# Changing an antibody interface against a DUF6894 domain-containing protein

The target is a DUF6894 domain-containing protein from the Rhizobium/Agrobacterium group.

Target sequence: MTEFYFNIVTAAGTILDDEGTDLRDLDIAQTQAVKDVRALMSDAILGGRDISGRVVEICDSSGEVLRTVPFMDTFTRES

Starting antibody Fv, with each chain numbered sequentially: VH: EVTLKESGPALVKPTQTLTLTCTFSGFSLDTRGNAVGWIRQPPGKALEWLANIYLKDKKYYNPSLKNRLTISKDTSKNQVVLTMTNMDPVDTATYYCARILSRGFDVWGQGTMVTVSS VL: DIQMTQSPSSLSASVGDRVTITCLASEDVGYDLAWYQQKPGKAPKLLIYAAFLLQSGVPSRFSGSGSGTDYTLTISSLQPEDFATYYCQQSYDYPWTFGGGTKVEIK

The predicted pose of the binder on its target:
């Protein structure tokens, strides 16, 4: 188990995850991040907002960003 | 305002140990999200990454320098120190420290030129 | 180590031109790519991080795009202050590595 922090980078600044989440590995952390991001975008769309330009940064307790997941990369677009 | 400044000798003889100090302000290394790295640039050449230091003393070094590098920090003084052993004329370069934010070097010091010559 | 290849190594352009600089990574670096501007005698300045995010205080004429191995920095309308050398840098894997640079000169 490793503690991961899910920080959201926005145009106005970074929203820090102060709590953290214990997960088995980084791949599981990314799966969790993708689920959370999709939920956030769904809520934003219902409110008439487009937040797809944001990024989630998956960090460890040292503050190192281990993986960057753009919101727009969490779904498949119709061409 | 975030600033960083490199200090150390301008001239070093071959085989000597170089010690560079990065003094910074406007952020702290005891806060998650901030880190410091070192980069060098030989005259007229590309940039070369040297080392990073994060919170909880997590460190990374460029392996091409064969354990010649040591990075440390003193968060109470807002300083990061880079030590490089067995200096050689090929190590002549401008040395920069920079803040790491979001896996990028978002603010750089002005750099300090280090010449290695006998 | 991940090798970063920039092209072109230099280019000449006029004020108002659209300028495109490319960076090719030897491996997939995802979104862990940054672009820097450097003027002679000065430290590099971050322009773009996470491949496409504009750094605070950087003019909107700068943009980054790409993912995987192919990345592009675009200057939509070149200004006099944009004549400089530009570097890409991957932060996907250690050692972090920079491209060889692209010098943008006055035509």
């Amino acid at each position: 188990m490793t503690e991961f922090y899910f920080n959201i980078v926005t145009a106005a600044g970074t929203i820090l995850d102060d709590e953290g989440t214990d997960l088995r590995d980084l791949d599981i952390a990314q799966t969790q991040a993708v689920k959370d991001v999709r939920a956030l975008m769904s809520d934003a769309i219902l409110g008439g907002r487009d937040i797809s330009g944001r990024v989630v940064e998956i960090c460890d307790s040292s503050g190192e960003v281990l993986r960057t997941v753009p919101f727009m990369d969490t779904f498949t677009r119709e061409s | 305002e975030v600033t960083l400044k490199e200090s150390g000798p301008a001239l070093v003889k071959p085989t000597q140990t170089l010690t560079l100090t990065c003094t910074f302000s406007g952020f702290s290394l005891d806060t998650r999200g901030n880190a410091v790295g070192w980069i060098r640039q030989p005259p007229g050449k590309a940039l070369e990454w040297l080392a990073n230091i994060y919170l909880k003393d997590k460190k990374y070094y460029n392996p091409s320098l064969k354990n010649r590098l040591t990075i440390s920090k003193d968060t109470s003084k807002n300083q990061v120190v880079l030590t490089m052993t067995n200096m050689d004329p090929v190590d002549t370069a401008t040395y920069y420290c920079a803040r790491i934010l979001s896996r990028g070097f978002d603010v750089w010091g002005q750099g300090t030129m280090v010449t290695v010559s006998s | 180590d991940i090798q970063m290849t920039q092209s072109p190594s230099s280019l000449s352009a006029s004020v108002g031109d659209r300028v495109t600089i490319t960076c090719l990574a030897s491996e997939d670096v995802g979104y862990d790519l940054a672009w820097y501007q450097q003027k002679p005698g000065k430290a590099p300045k971050l322009l773009i991080y996470a491949a496409f995010l504009l750094q605070s205080g950087v003019p909107s004429r700068f943009s980054g795009s790409g993912s995987g191995t192919d990345y592009t920095l675009t200057i939509s309308s070149l200004q006099p202050e944009d004549f400089a050398t530009y570097y890409c840098q991957q932060s996907y894997d250690y050692p972090w590595t920079f491209g060889g640079g692209t010098k943008v000169e006055i035509k």

All structures, and all gains, losses and ties described here, are computed rather than measured.

## Trial 1: heavy Tyr54Lys

Heavy Tyr54Lys, in CDR-H2, ranks far worse than the starting design. The tyrosine packs against target Glu64, and although lysine might seem a natural partner for that acid, the variant cannot be placed reliably on the target. The ring's fit may matter more here than an opposite charge.

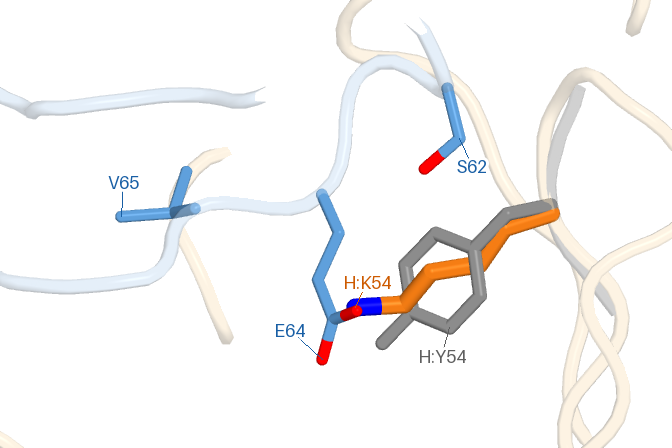
Heavy Tyr54Lys laid onto the earlier pose, with the old side chain gray, the new one orange, and target Ser62, Glu64 and Val65 blue. These views use one predicted model apiece and draw its polar contacts as dashes; only those that persist from model to model count as bonds in the text.

## Trial 2: heavy Ser102Arg

In CDR-H3, heavy Ser102Arg is predicted to weaken binding greatly. Serine hydrogen-bonds to target Glu57, whereas the arginine variant yields no dependable model of the complex. A long side chain may be unable to reproduce so close a contact.

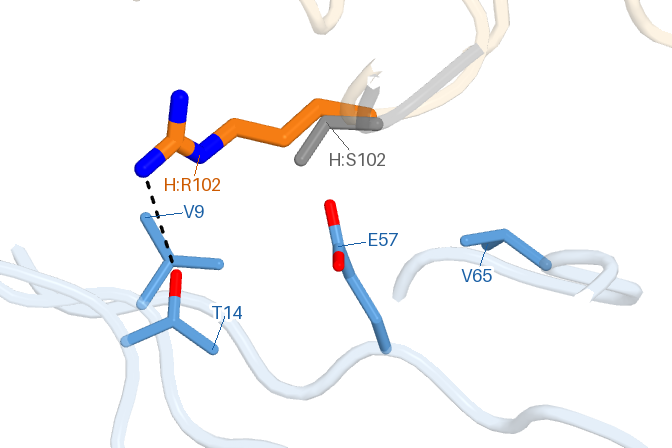
Heavy Ser102Arg near target Val9, Thr14, Glu57 and Val65.

## Trial 3: heavy Arg32Tyr and Leu101Lys

Together, heavy Arg32Tyr and Leu101Lys rank better than the start, and both are carried forward. In CDR-H1, Arg32 lies against target Tyr5, Ser61 and Gly63 and hydrogen-bonds to the Asp17 backbone. Tyrosine instead covers target Leu16 and Ser61 through Gly63, bonding to the Asp60 backbone, while heavy Leu55 loses its backbone hydrogen bond to target Ser62.

Neither residue at heavy 101, in CDR-H3, makes a lasting target contact. That points toward the tyrosine, but this trial cannot separate the two changes.

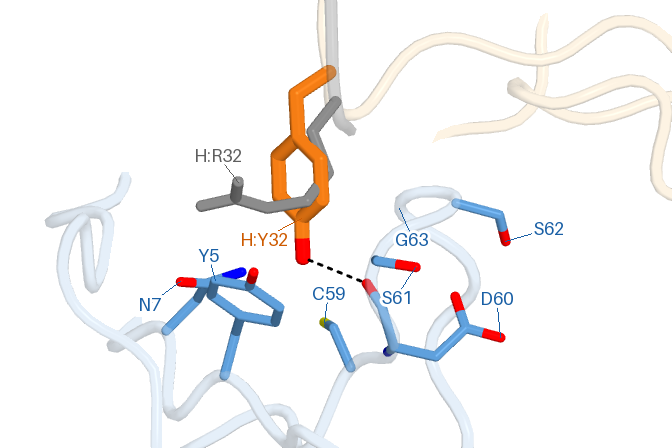
Heavy Arg32Tyr beside target Tyr5, Asn7 and Cys59 through Gly63.

## Trial 4: heavy Tyr54Trp and Arg103Lys

Pairing heavy Tyr54Trp with Arg103Lys ranks about level with the best design so far, and neither is kept. Tryptophan retains the packing against target Glu64. In CDR-H3, lysine, like arginine, rests on target Val65 and hydrogen-bonds to its backbone. Heavy Lys56 and Lys58 stop packing against target Ser61 and Ser62, respectively. The changes could each be neutral, or they could cancel.

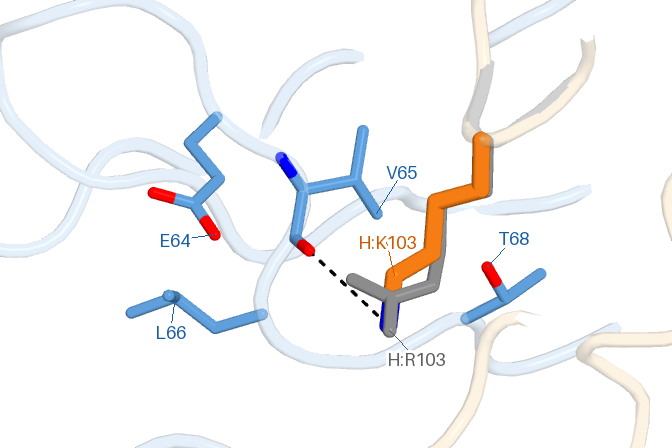
Heavy Arg103Lys with target Glu64, Val65, Leu66 and Thr68.

## Trial 5: heavy Tyr54Trp

On its own, heavy Tyr54Trp ranks worse. The larger ring reaches target Gly63 as well as Glu64, but may fit this loop less comfortably. By inference, heavy Arg103Lys offsets that cost in trial 4.

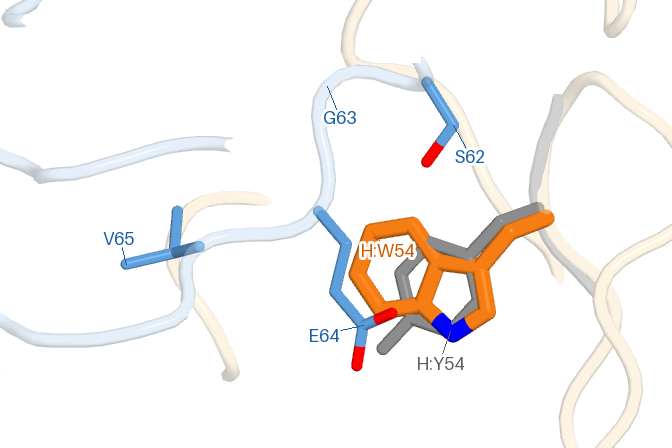
Heavy Tyr54Trp beside target Ser62 through Val65.

## Trial 6: light Asp32Leu

Light Asp32Leu, in CDR-L1, ranks far worse. A hydrogen bond to target Thr68 gives way to packing on the same residue. Elsewhere, heavy Arg103 gains a salt bridge to target Glu64, heavy Tyr32 meets target Tyr5 and light Leu53 meets target Val9, while heavy Lys56 loses its packing on target Ser61. The new contacts apparently fail to repay the loss of aspartate's bond or charge.

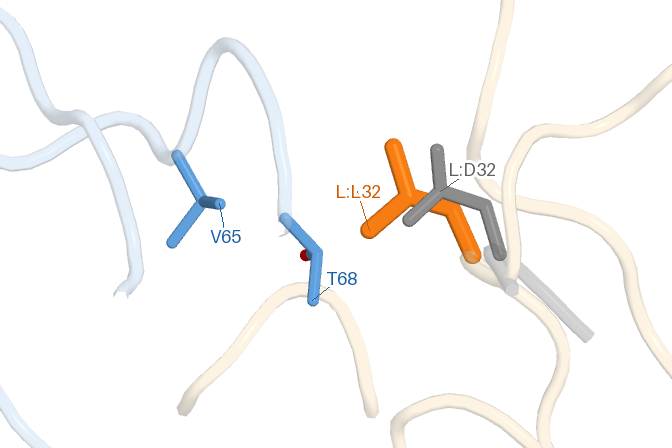
Light Asp32Leu with target Val65 and Thr68.

## Trial 7: light Leu53Asn

Predicted binding weakens sharply with light Leu53Asn, in CDR-L2. Leucine sits against Val55 on a target strand, and with asparagine the antibody's placement becomes uncertain. A polar amide is probably a poor substitute in this hydrophobic pairing.

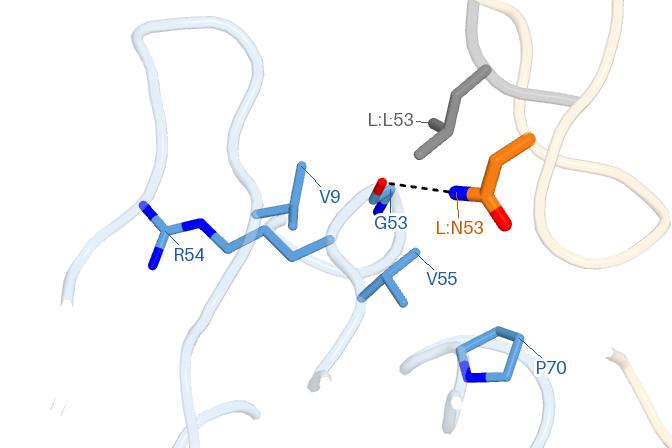
Light Leu53Asn among target Val9, Gly53, Val55 and Pro70.

## Trial 8: heavy Arg103Ala

Heavy Arg103Ala is predicted to strengthen binding and joins the best design so far. Arginine packs against target Val65 and bonds to its backbone, whereas alanine only grazes it. These contacts do not explain the gain. One possibility is that confining a long, charged side chain here costs more than its interactions return.

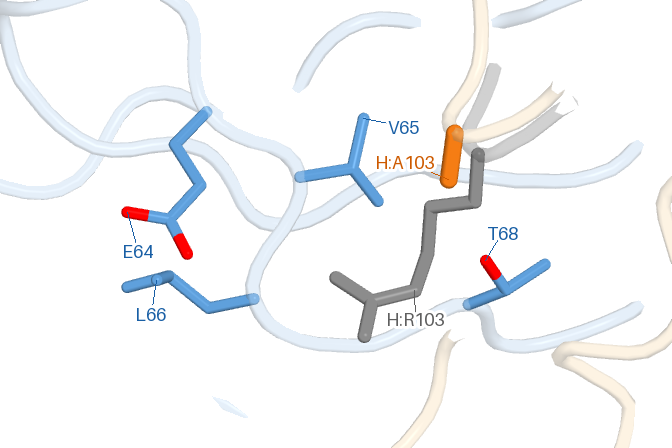
Heavy Arg103Ala near target Glu64, Val65, Leu66 and Thr68.

## Trial 9: heavy Tyr54Trp

With heavy Ala103 in place, heavy Tyr54Trp again ranks worse. Tryptophan once more extends the packing from target Glu64 to Gly63, and light Tyr94 gains a hydrogen bond to that glutamate. The same result in two backgrounds suggests that the loop prefers tyrosine's shape.

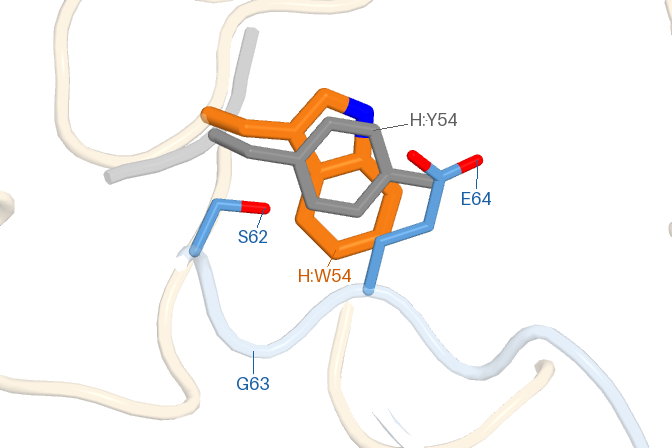
Heavy Tyr54Trp with target Ser62, Gly63 and Glu64.

## Trial 10: heavy Ser102Arg

Heavy Ser102Arg ranks far worse in this background too. Arginine lies against target Val9 and Glu57 and hydrogen-bonds to Thr14, but serine's bond to Glu57 disappears with no salt bridge in its place. Light Tyr92 gains packing on target Arg67, and light Tyr94 a bond to target Glu64. Even so, arginine seems too long to pair well with Glu57.

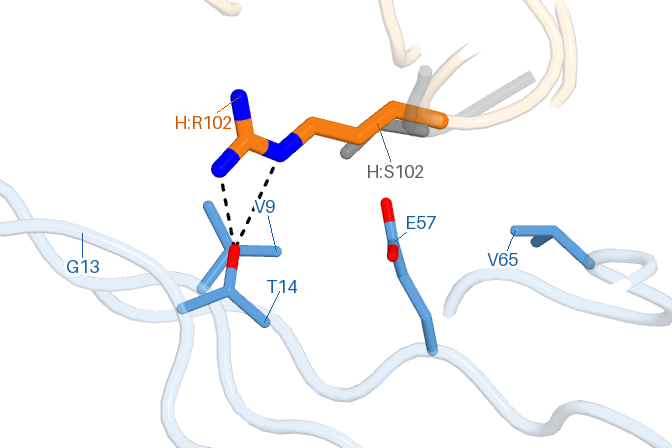
Heavy Ser102Arg among target Val9, Thr14 and Glu57.

## Trial 11: heavy Tyr32Arg

The reversion heavy Tyr32Arg is predicted to weaken binding. Arginine recovers target Tyr5 and the Asp17 backbone and keeps Gly63. It gives up packing on target Leu16, Ser61 and Ser62, along with the hydrogen bonds tyrosine now makes to Asn7 and the Asp60 backbone. Because heavy Lys101 stays, this isolates a benefit of tyrosine, plausibly from a flat ring lying along a loop of small residues.

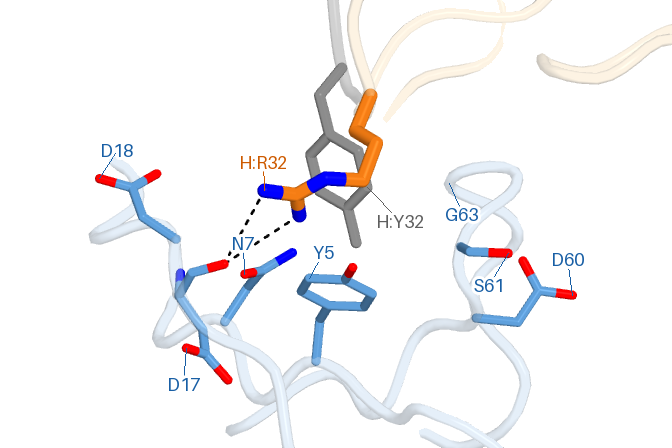
Heavy Tyr32Arg with target Tyr5, Asn7, Asp17, Asp60, Ser61 and Gly63.

## Trial 12: light Leu53Asn

Repeated on the best design so far, light Leu53Asn ranks far worse. Asparagine merely brushes target Gly53 and Val55, and neighboring light Phe52 also loses its hold on that valine. Leucine thus appears to support a small hydrophobic cluster.

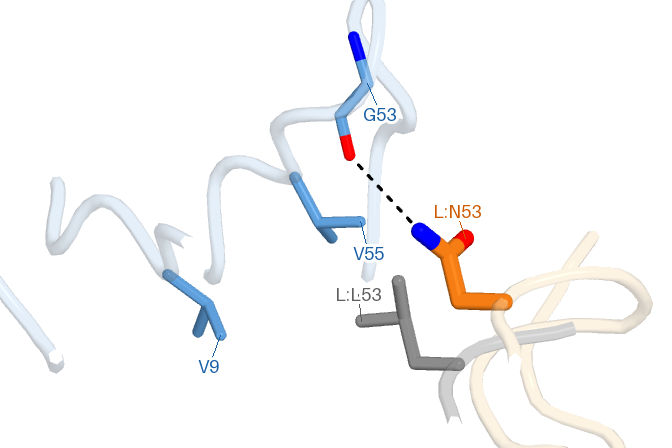
Light Leu53Asn near target Val9, Gly53 and Val55.

## Trial 13: light Tyr31Gln

Light Tyr31Gln, in CDR-L1, greatly weakens predicted binding. Tyrosine packs against target Pro70 and the helix residue Asp73, and hydrogen-bonds to the latter. The glutamine variant has no trustworthy bound arrangement. Its amide can form hydrogen bonds, so the missing ring, a good partner for proline, may be the larger loss.

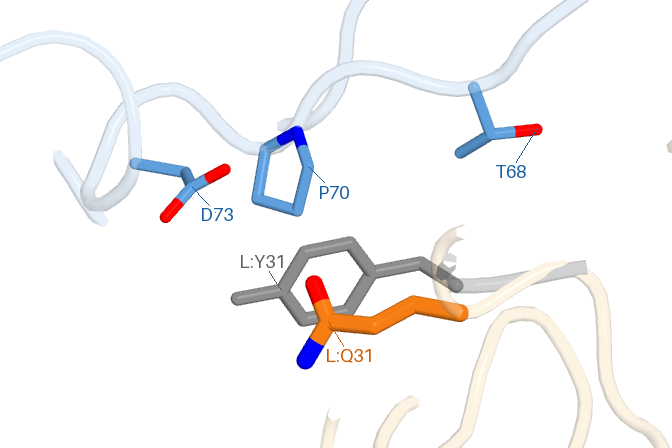
Light Tyr31Gln laid onto the earlier pose, beside target Thr68, Pro70 and Asp73.

## Trial 14: light Asp32Leu

Light Asp32Leu now ranks better and is carried forward. Leucine trades the hydrogen bond to target Thr68 for packing on both Arg67 and Thr68. Light Tyr92 also settles against target Arg67, while heavy Tyr32 loses its bond to target Asn7.

This variant differs from that of trial 6 only in having alanine rather than arginine at heavy 103. Perhaps aspartate balances the arginine's charge and becomes dispensable without it, or perhaps alanine leaves room for leucine. Either way, the value of one change depends on a residue in the other chain.

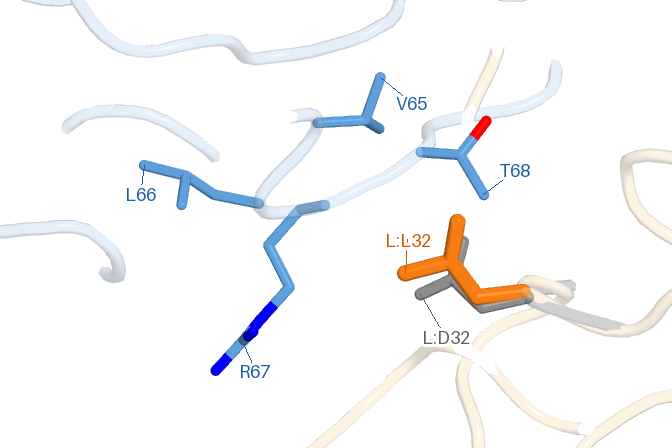
Light Asp32Leu alongside target Val65 through Thr68.

## Trial 15: heavy Lys58Arg and Ser102Tyr

The combination of heavy Lys58Arg and Ser102Tyr ranks far worse. In CDR-H2, arginine preserves the salt bridges to target Asp60 and Glu64 but loses packing on Ser62. The new tyrosine rests on target Val9 without serine's bond to Glu57, and heavy Tyr32 picks up target Tyr5. Bulk at heavy 102 is a reasonable suspect given the Ser102Arg trials, though neither change is tested alone.

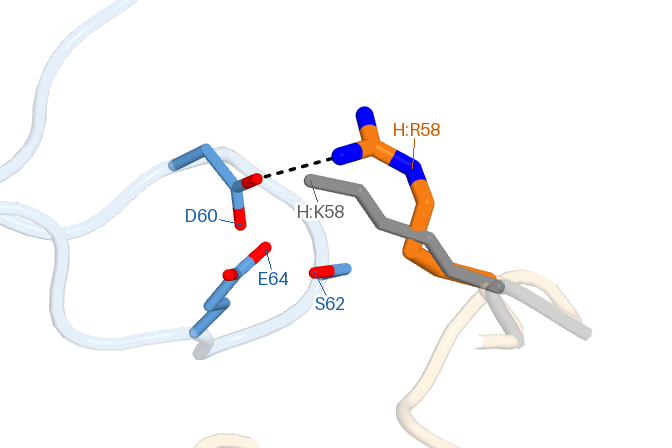
Heavy Lys58Arg with target Asp60, Ser62 and Glu64.

## Trial 16: light Phe52Leu

Light Phe52Leu, in CDR-L2, ranks worse than the best design so far. Phenylalanine spans target Val55 and Pro70, while leucine reaches only Pro70. Hydrophobicity alone seems insufficient without the breadth of the ring.

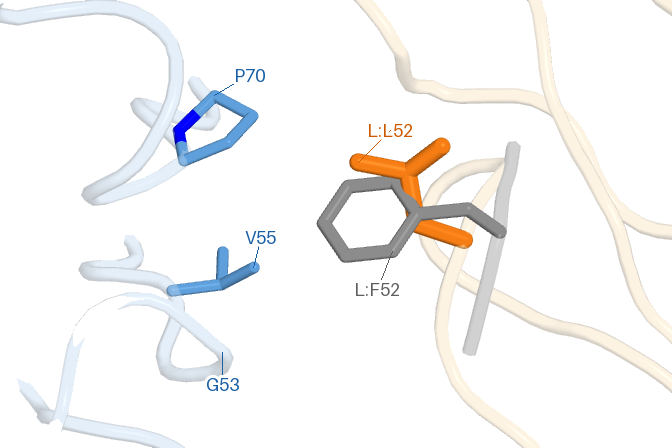
Light Phe52Leu near target Gly53, Val55 and Pro70.

## The final design and what the target favors

The best design overall carries heavy Arg32Tyr, Leu101Lys and Arg103Ala with light Asp32Leu. It ranks far better than the start, and its interface is predicted with confidence.

Final sequence: VH: EVTLKESGPALVKPTQTLTLTCTFSGFSLDTYGNAVGWIRQPPGKALEWLANIYLKDKKYYNPSLKNRLTISKDTSKNQVVLTMTNMDPVDTATYYCARIKSAGFDVWGQGTMVTVSS VL: DIQMTQSPSSLSASVGDRVTITCLASEDVGYLLAWYQQKPGKAPKLLIYAAFLLQSGVPSRFSGSGSGTDYTLTISSLQPEDFATYYCQQSYDYPWTFGGGTKVEIK

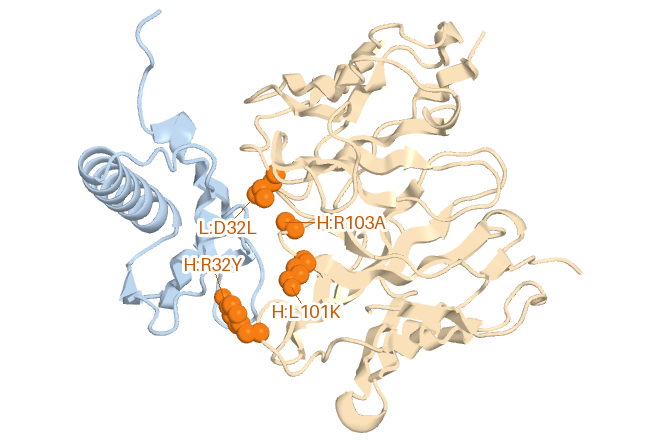
The whole final complex, with the target pale blue, the binder pale orange and side chains that differ from the start as orange spheres.

Along the target loop from Asp60 to Val65, the predictions favor tyrosines at heavy 32 and 54. Heavy Lys56 and Tyr60 add hydrogen bonds there, and heavy Lys58 pairs with the loop's two acids. In CDR-H3 they favor small side chains: serine at heavy 102 to bond with target Glu57, and alanine at heavy 103 against target Val65. The contribution of heavy Lys101 remains unknown.

On the light chain, they favor aromatic Tyr31 and Phe52 around target Pro70, and hydrophobic Leu53 against target Val55. Light Leu32 suits target Arg67 and Thr68 when heavy 103 is alanine, but is strongly disfavored when it is arginine.

The predictions argue against lysine or tryptophan at heavy 54, bulk at heavy 102, a polar amide at light 53, and removing the ring at light 31 or 52. Neither extra contacts nor an added positive charge near a target acid is enough, by itself, to improve predicted binding.